Side-chain swaps in a nanobody against a helix-turn-helix protein

The target was a helix-turn-helix domain-containing protein from Streptomycetaceae.

Target sequence: MKAARQATVDEVLSSAEVCKQYPLFRNPQALAELRWRGTGPDYIKTHPGRSGRVYYRRSAIERWLDERTVSGGAAA

Starting nanobody sequence: QLQLVESGGGLVQAGGSMRLSCAASGSISGYIMGWHRQAPGKQRELVAAIANSRTKYDDSVKGRFTISRDNTKNTVYLQMNSLKVEDTAVYYCARYDPETDDFAYWGQGTQVTVSS

Predicted complex (target, then binder):
């Protein structure tokens, strides 16, 4: 099935936009803590230090969620 | 606007101890906070940082310095033990900016001078 390849541009989201679209991330500080711990979604840093900003590709968020998705049941 | 005010610096003999305080004008609960230092002619460097679940230290201060926080007082502390002449610097408190993934919102600093 090739539907995922036809669907959308892989959006680049700010931390605030991620939290708005994915409420499990309570606020941008929660995302920053995950980055600091090394356990969060992959992210883009546009420049080193204070001149750069953090963004996430939607696909990175979705992959992170997929990795943490538990199967809902056993085969009947 | 967040304001951070450092205090507790001064002159101390090598081998001695000192505690720095950073009073915030607003809530620091849930924020990553840090202490940085800048020695004369050097770049500012991270000394210690604290998040909700974890602390981090520069290798040069591990085992000697301890960062802590009291969210009810909006205050961050740096306990410095076994001080060395190399620890002489201006120490700055800062709050992490999650949008740039770097420290921002800096205090004016407090001077720590370690005499041999």

All structures and effects on binding described here were computed, and are at best plausible predictions rather than measurements.

Under the first step, Y31D/T100V, interaction with the target was predicted to be about the same, and the starting nanobody remained the working design. In CDR1, aspartate only grazed target Q29, against which tyrosine had rested. In CDR3, valine kept the backbone hydrogen bond to target K45 and extended the packing from target R50 to G52 and R53. A small loss and a small gain may have cancelled.

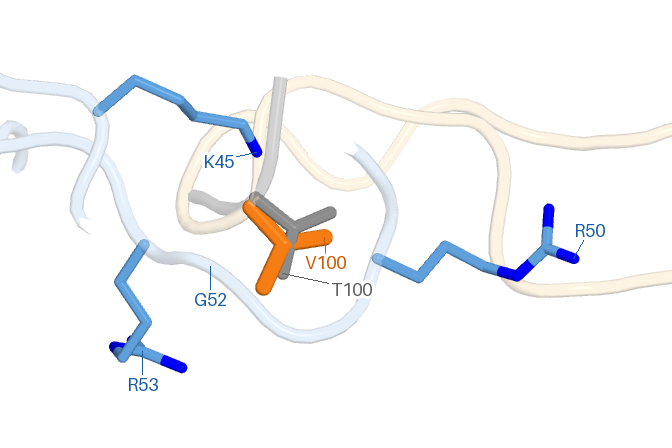
T100V beside target K45, R50, G52 and R53, with the old side chain in gray, the new one in orange and target residues in blue. Each close-up shows one of several predicted models, with close polar atoms joined by dashes; the text follows the consensus of the predictions, so the two can differ.

The computed verdict on K56P/Y96S/D102I was reduced binding. The binder's K56 had hydrogen-bonded to the backbone of target W36, Y96 had lain against target A32, and D102 had bonded to the backbone of target R50. Proline and isoleucine cannot form side-chain hydrogen bonds, which may have mattered, but the variant could not be placed reliably on the target.

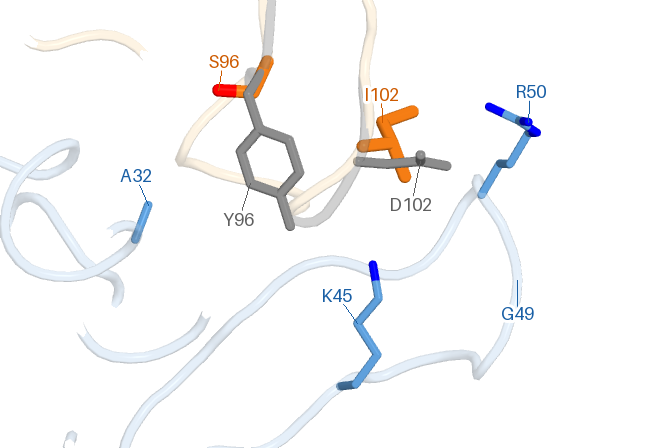
D102I and Y96S with target A32, K45, G49 and R50.

R54I/P98H/D102P was expected to leave the nanobody far less able to bind. The binder's P98 had fitted against target P28 and Q29, with its backbone bonded to target R35. Removing one proline from CDR3 and adding another could have reshaped the loop, although no dependable model of the complex emerged to show it.

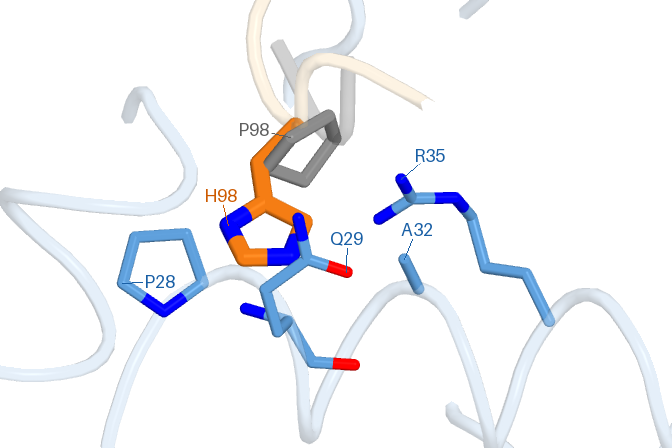
P98H laid onto the earlier design's pose, with target P28, Q29, A32 and R35.

Under P98L/E99Q, interaction was predicted to be strongly disfavoured, and the binding geometry was uncertain. The binder's E99 had formed a salt bridge with target R53 and a backbone-to-backbone hydrogen bond with target V54. Glutamine has a similar shape but no charge, so the step gave up both the ion pair and the neighbouring proline's rigidity.

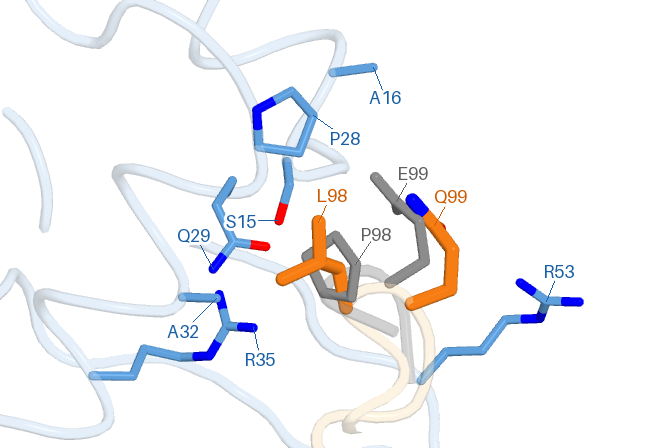
P98L and E99Q with target P28, Q29, R35 and R53.

For S53K/T55N/E99W, the modelled verdict was greatly reduced binding, with no trustworthy placement. In CDR2, S53 had hydrogen-bonded to target E33, whereas T55 had no lasting contact. Lysine might seem a good partner for that glutamate, but any benefit was apparently outweighed, perhaps because a bulky, neutral tryptophan replaced the acid facing target R53.

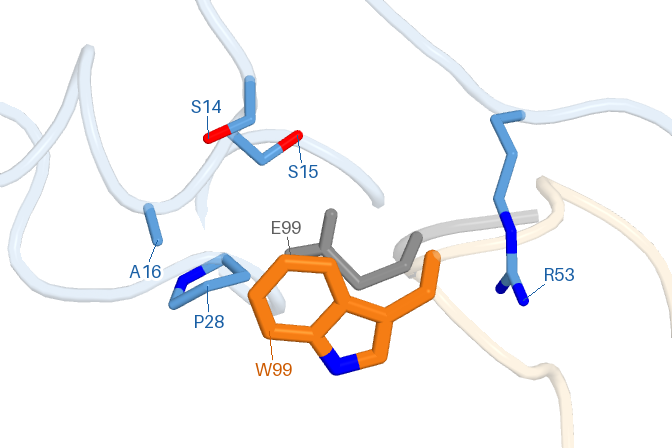
E99W with target S15, P28 and R53.

G30D/K56T/E99D was expected to leave the nanobody about as able to bind as before, and it was not carried forward. The shorter D99 kept both the salt bridge to target R53 and the backbone bond to target V54, suggesting that charge mattered more than length. T56 still touched target W36 but lost lysine's hydrogen bond, and D30 only brushed the target. Elsewhere, the binder's I32 gained a backbone bond to target Q29, and D102 a salt bridge to target R50.

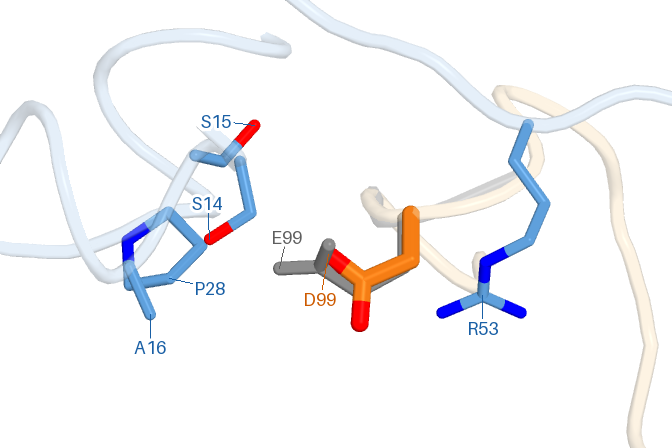
E99D with target S15, P28 and R53.

With I32N/S53N, interaction was predicted to be disfavoured. The binder's I32 had nestled against target A32 and W36, a nonpolar patch that presumably suits isoleucine better than an amide. The second swap also altered the serine bonded to target E33, and without a reliable structure the two effects could not be separated.

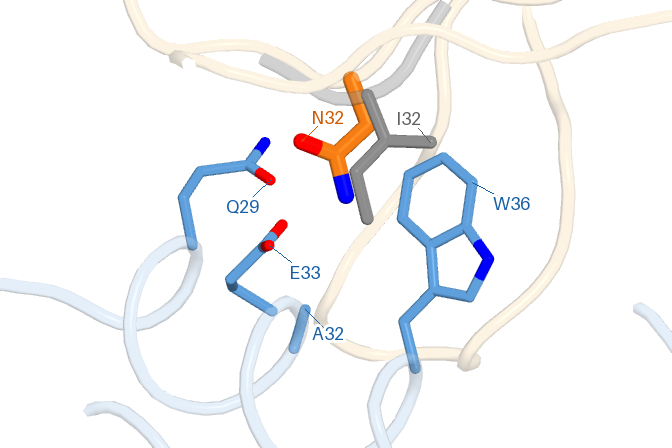
I32N with target Q29, A32, E33 and W36.

The computed verdict on I32E/N52R was weaker binding. The binder's N52 had only skimmed target E33, and arginine could in principle have paired with it, but the model settled on no clear arrangement. Glutamate brought a charge to the position facing target A32 and W36, so the result again pointed tentatively to a need for a hydrophobic side chain there.

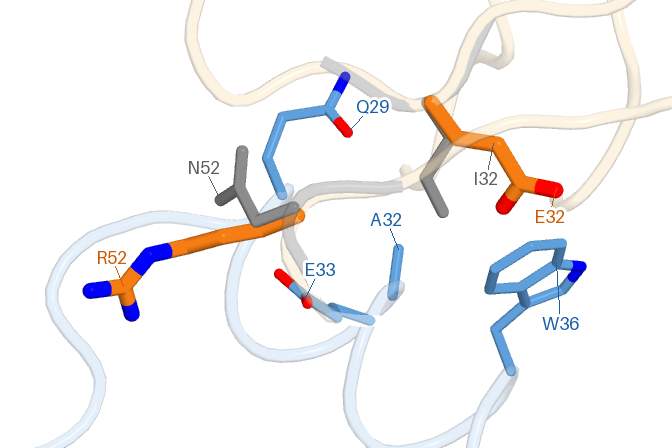
I32E and N52R laid onto the earlier design's pose, with target Q29, A32, E33 and W36.

A51L/P98N/T100D was expected to make the nanobody much less able to bind, and its position on the target was unresolved. The binder's small A51 had sat against target E33 and W36, and T100 against target R50. An aspartate near that arginine looks reasonable, so the loss of P98 and the added bulk at position 51 were the likelier causes.

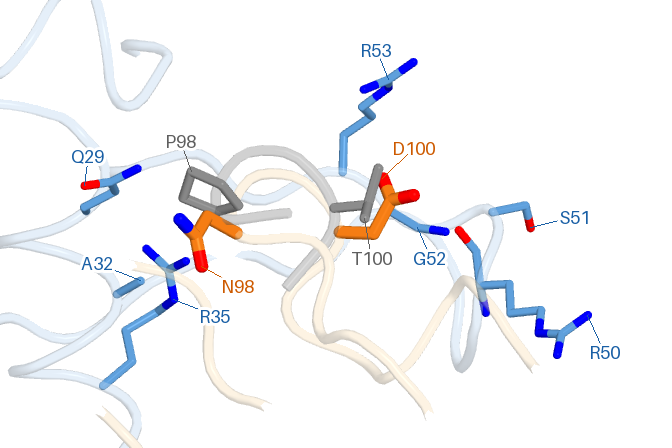
P98N and T100D with target Q29, R35, R50 and R53.

Under A49Y/D102E/F103V, interaction was predicted to be largely unaffected, and the working design stood. The binder's Y49 kept alanine's contact with target W36 and added a hydrogen bond to its backbone. The longer E102 exchanged a bond to the backbone of target R50 for a salt bridge with target K45. Possibly offsetting these gains, V103 lost a faint contact with target R50, and D101 no longer met target V54.

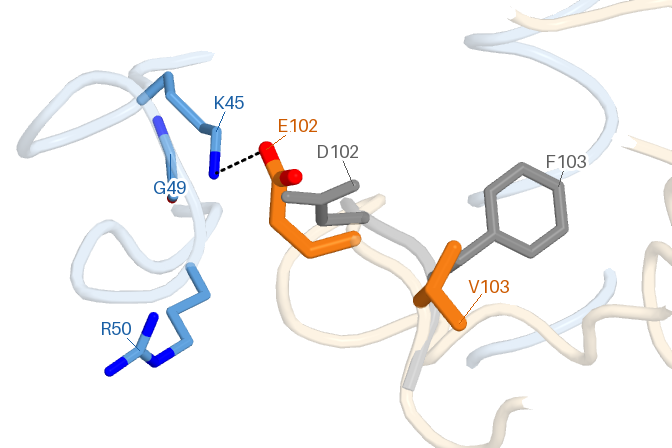
D102E and F103V with target K45, G49 and R50.

The modelled verdict on R54W/P98I/D101E was sharply reduced binding, with no credible complex. The binder's D101 had lain among target R35, K45 and V54, forming a salt bridge with the arginine, and glutamate preserved that charge. Every variant lacking P98 had now fared very poorly, which implicated the proline, although it was never changed alone.

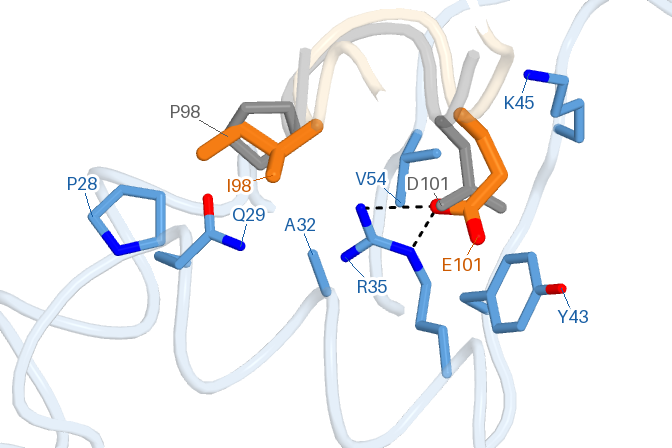
D101E and P98I with target P28, Q29, R35, K45 and V54.

E99Q/T100Y was expected to leave the nanobody less able to bind, and its contacts could not be assigned. The binder's T100 had bonded to target K45 through its backbone, as valine also did. Losing the charge opposite target R53 therefore seemed the simpler explanation, though crowding by the tyrosine ring remained possible.

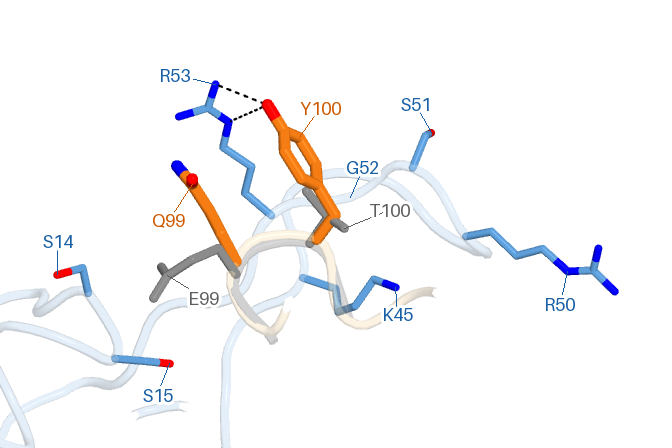
T100Y and E99Q with target K45, R50, G52 and R53.

Under G30Y/Y31F, the predicted interaction hardly changed, and neither swap was kept. F31 rested on target Q29 as tyrosine had, suggesting that the ring was sufficient for this contact. Y30 made only glancing contact with target R26, N27 and Q29, and a new backbone bond from the binder's I32 to target Q29 brought no evident benefit.

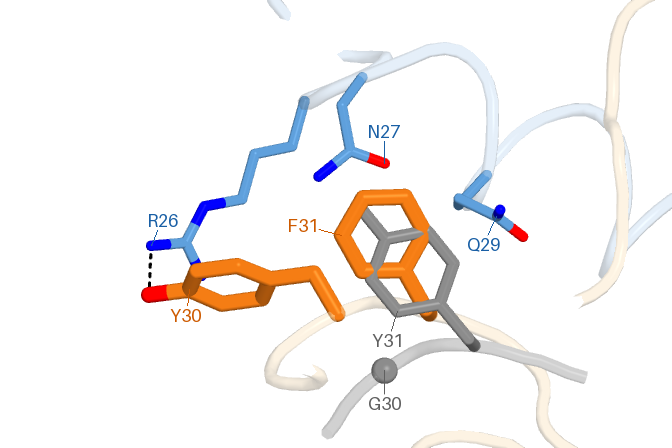
G30Y and Y31F with target R26, N27 and Q29.

The computed verdict on R54Q/Y96L/D102E was greatly improved binding, and this variant became the working design. The binder's R54 had placed a positive charge beside target R37, and glutamine kept the contact without the repulsion. E102 formed a salt bridge with target K45 while staying against target G49 and R50. L96 touched target A32 only lightly and lost the backbone bond to target Q29, which gained a hydrogen bond from the binder's Y31. Because D102E had already appeared in a neutral step, relief of the repulsion was an attractive explanation, but no swap was isolated.

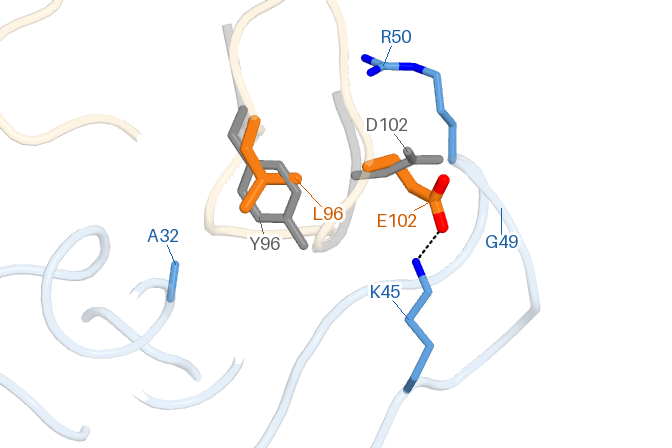
D102E and Y96L with target A32, K45, G49 and R50.

E99Q/D101I was expected to leave the new working design far less able to bind. It neutralised the two acids that had paired with target R53 and R35, and no convincing pose was found. This agreed with the earlier losses involving E99Q, although the share due to isoleucine was unknown.

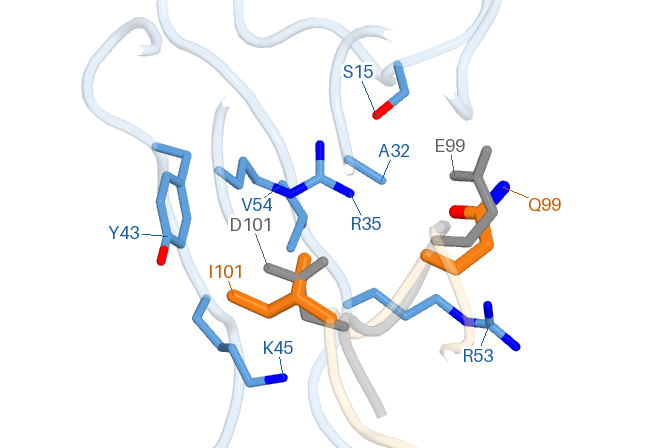
D101I and E99Q with target R35, K45, R53 and V54.

Under A51Y/D101G/E102D, interaction was predicted to be heavily disfavoured, and the complex was poorly defined. Tyrosine may have been too large where the binder's A51 met target E33. Glycine removed the side chain lying against target R35 and probably loosened CDR3, while the return to aspartate shortened the acid that had reached target K45.

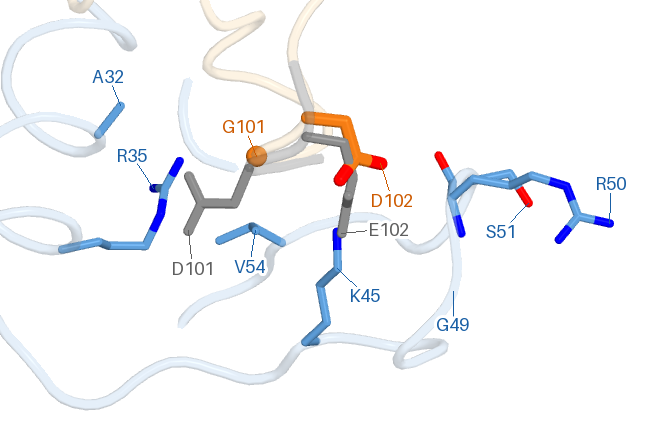
E102D and D101G with target R35, K45, G49, R50 and V54.

For Y31N/E99T, the modelled verdict was much weaker binding. T99 retained the backbone bond to target V54 but lost the salt bridge and packing with target R53, suggesting that the backbone bond alone was insufficient. However, N31 also gave up the hydrogen bond and most of the contact with target Q29, and the binder's A51 came away from target E33.

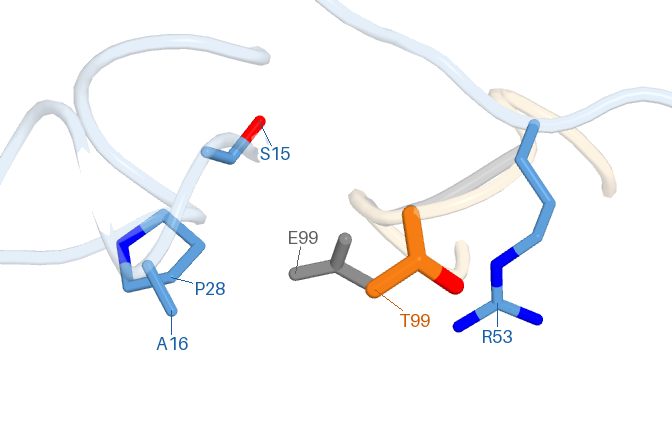
E99T with target S15, A16, P28 and R53.

A51L/L96I/F103Y was expected to leave the nanobody much less able to bind. L51 reached target W36 as well as E33, but the binder's N52 lost a hydrogen bond to that glutamate. I96 made no consistent contact, and Y103 traded phenylalanine's packing against target W36 for a backbone bond to target R50. Leucine may have displaced CDR2, but these mixed changes did not clearly explain so large a loss.

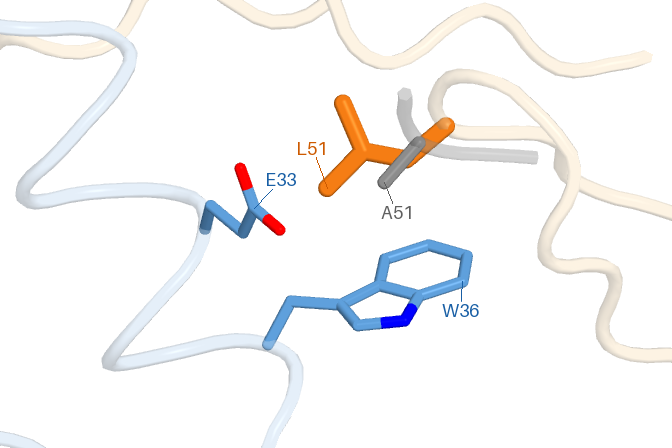
A51L with target E33 and W36.

Under E99D/D101Y, interaction was predicted to be favoured, and both swaps entered the working design. D99 preserved the salt bridge to target R53 and the backbone bond to target V54. Y101 gave up the salt bridge with target R35 and the contact with target V54, but still lay against the arginine and hydrogen-bonded to the backbone of target W36. The binder's E102 also gained a bond to the backbone of target G49. Aromatic rings pack well against arginine, and E99D had featured in a neutral step, so tyrosine plausibly contributed, though it was not tested alone.

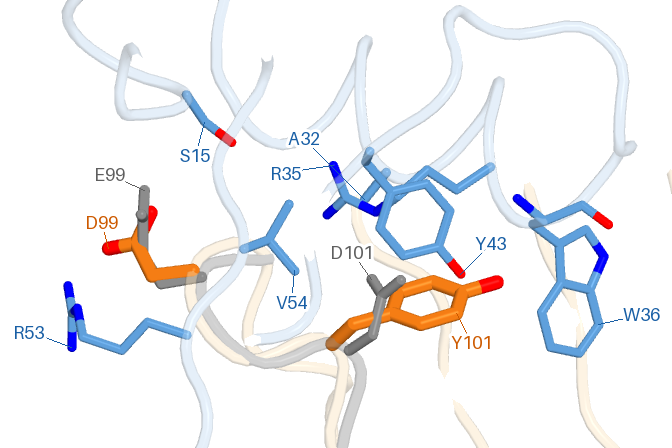
E99D and D101Y with target R35, W36, R53 and V54.

The best design overall thus carried R54Q/Y96L/E99D/D101Y/D102E. It was predicted to bind far better than the starting nanobody, with moderate confidence in the modelled interface.

Final sequence: QLQLVESGGGLVQAGGSMRLSCAASGSISGYIMGWHRQAPGKQRELVAAIANSQTKYDDSVKGRFTISRDNTKNTVYLQMNSLKVEDTAVYYCARLDPDTYEFAYWGQGTQVTVSS

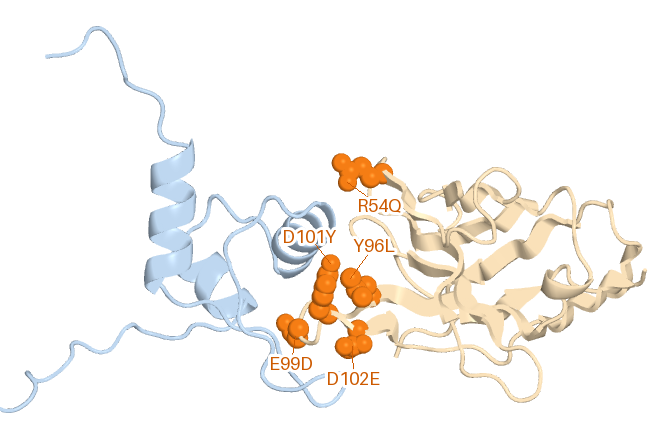
The whole final complex, with the target in pale blue, the binder in pale orange and side chains that differ from the start as orange spheres.

Taken together, the predictions favoured a binder whose CDR3 carried much of the interface. They preferred proline at position 98 against target P28 and Q29, and an acid of either length at 99 for target R53. The best combination placed tyrosine at 101 against target R35 and glutamate at 102 within reach of target K45, while position 100 bonded through its backbone and accepted threonine or valine. In the other loops, they favoured an aromatic residue at 31 for target Q29, a hydrophobic one at 32 for target W36, a small one at 51, and neutral glutamine at 54 near target R37. Binder positions 49 and 56 also covered target W36 and tolerated some variation.

The changes to avoid, on the same predictions, were replacing P98, removing the charge at 99, making 32 polar, enlarging 51 and setting a positive charge beside target R37. Since every step combined several swaps, each of these preferences remained an inference from the series as a whole.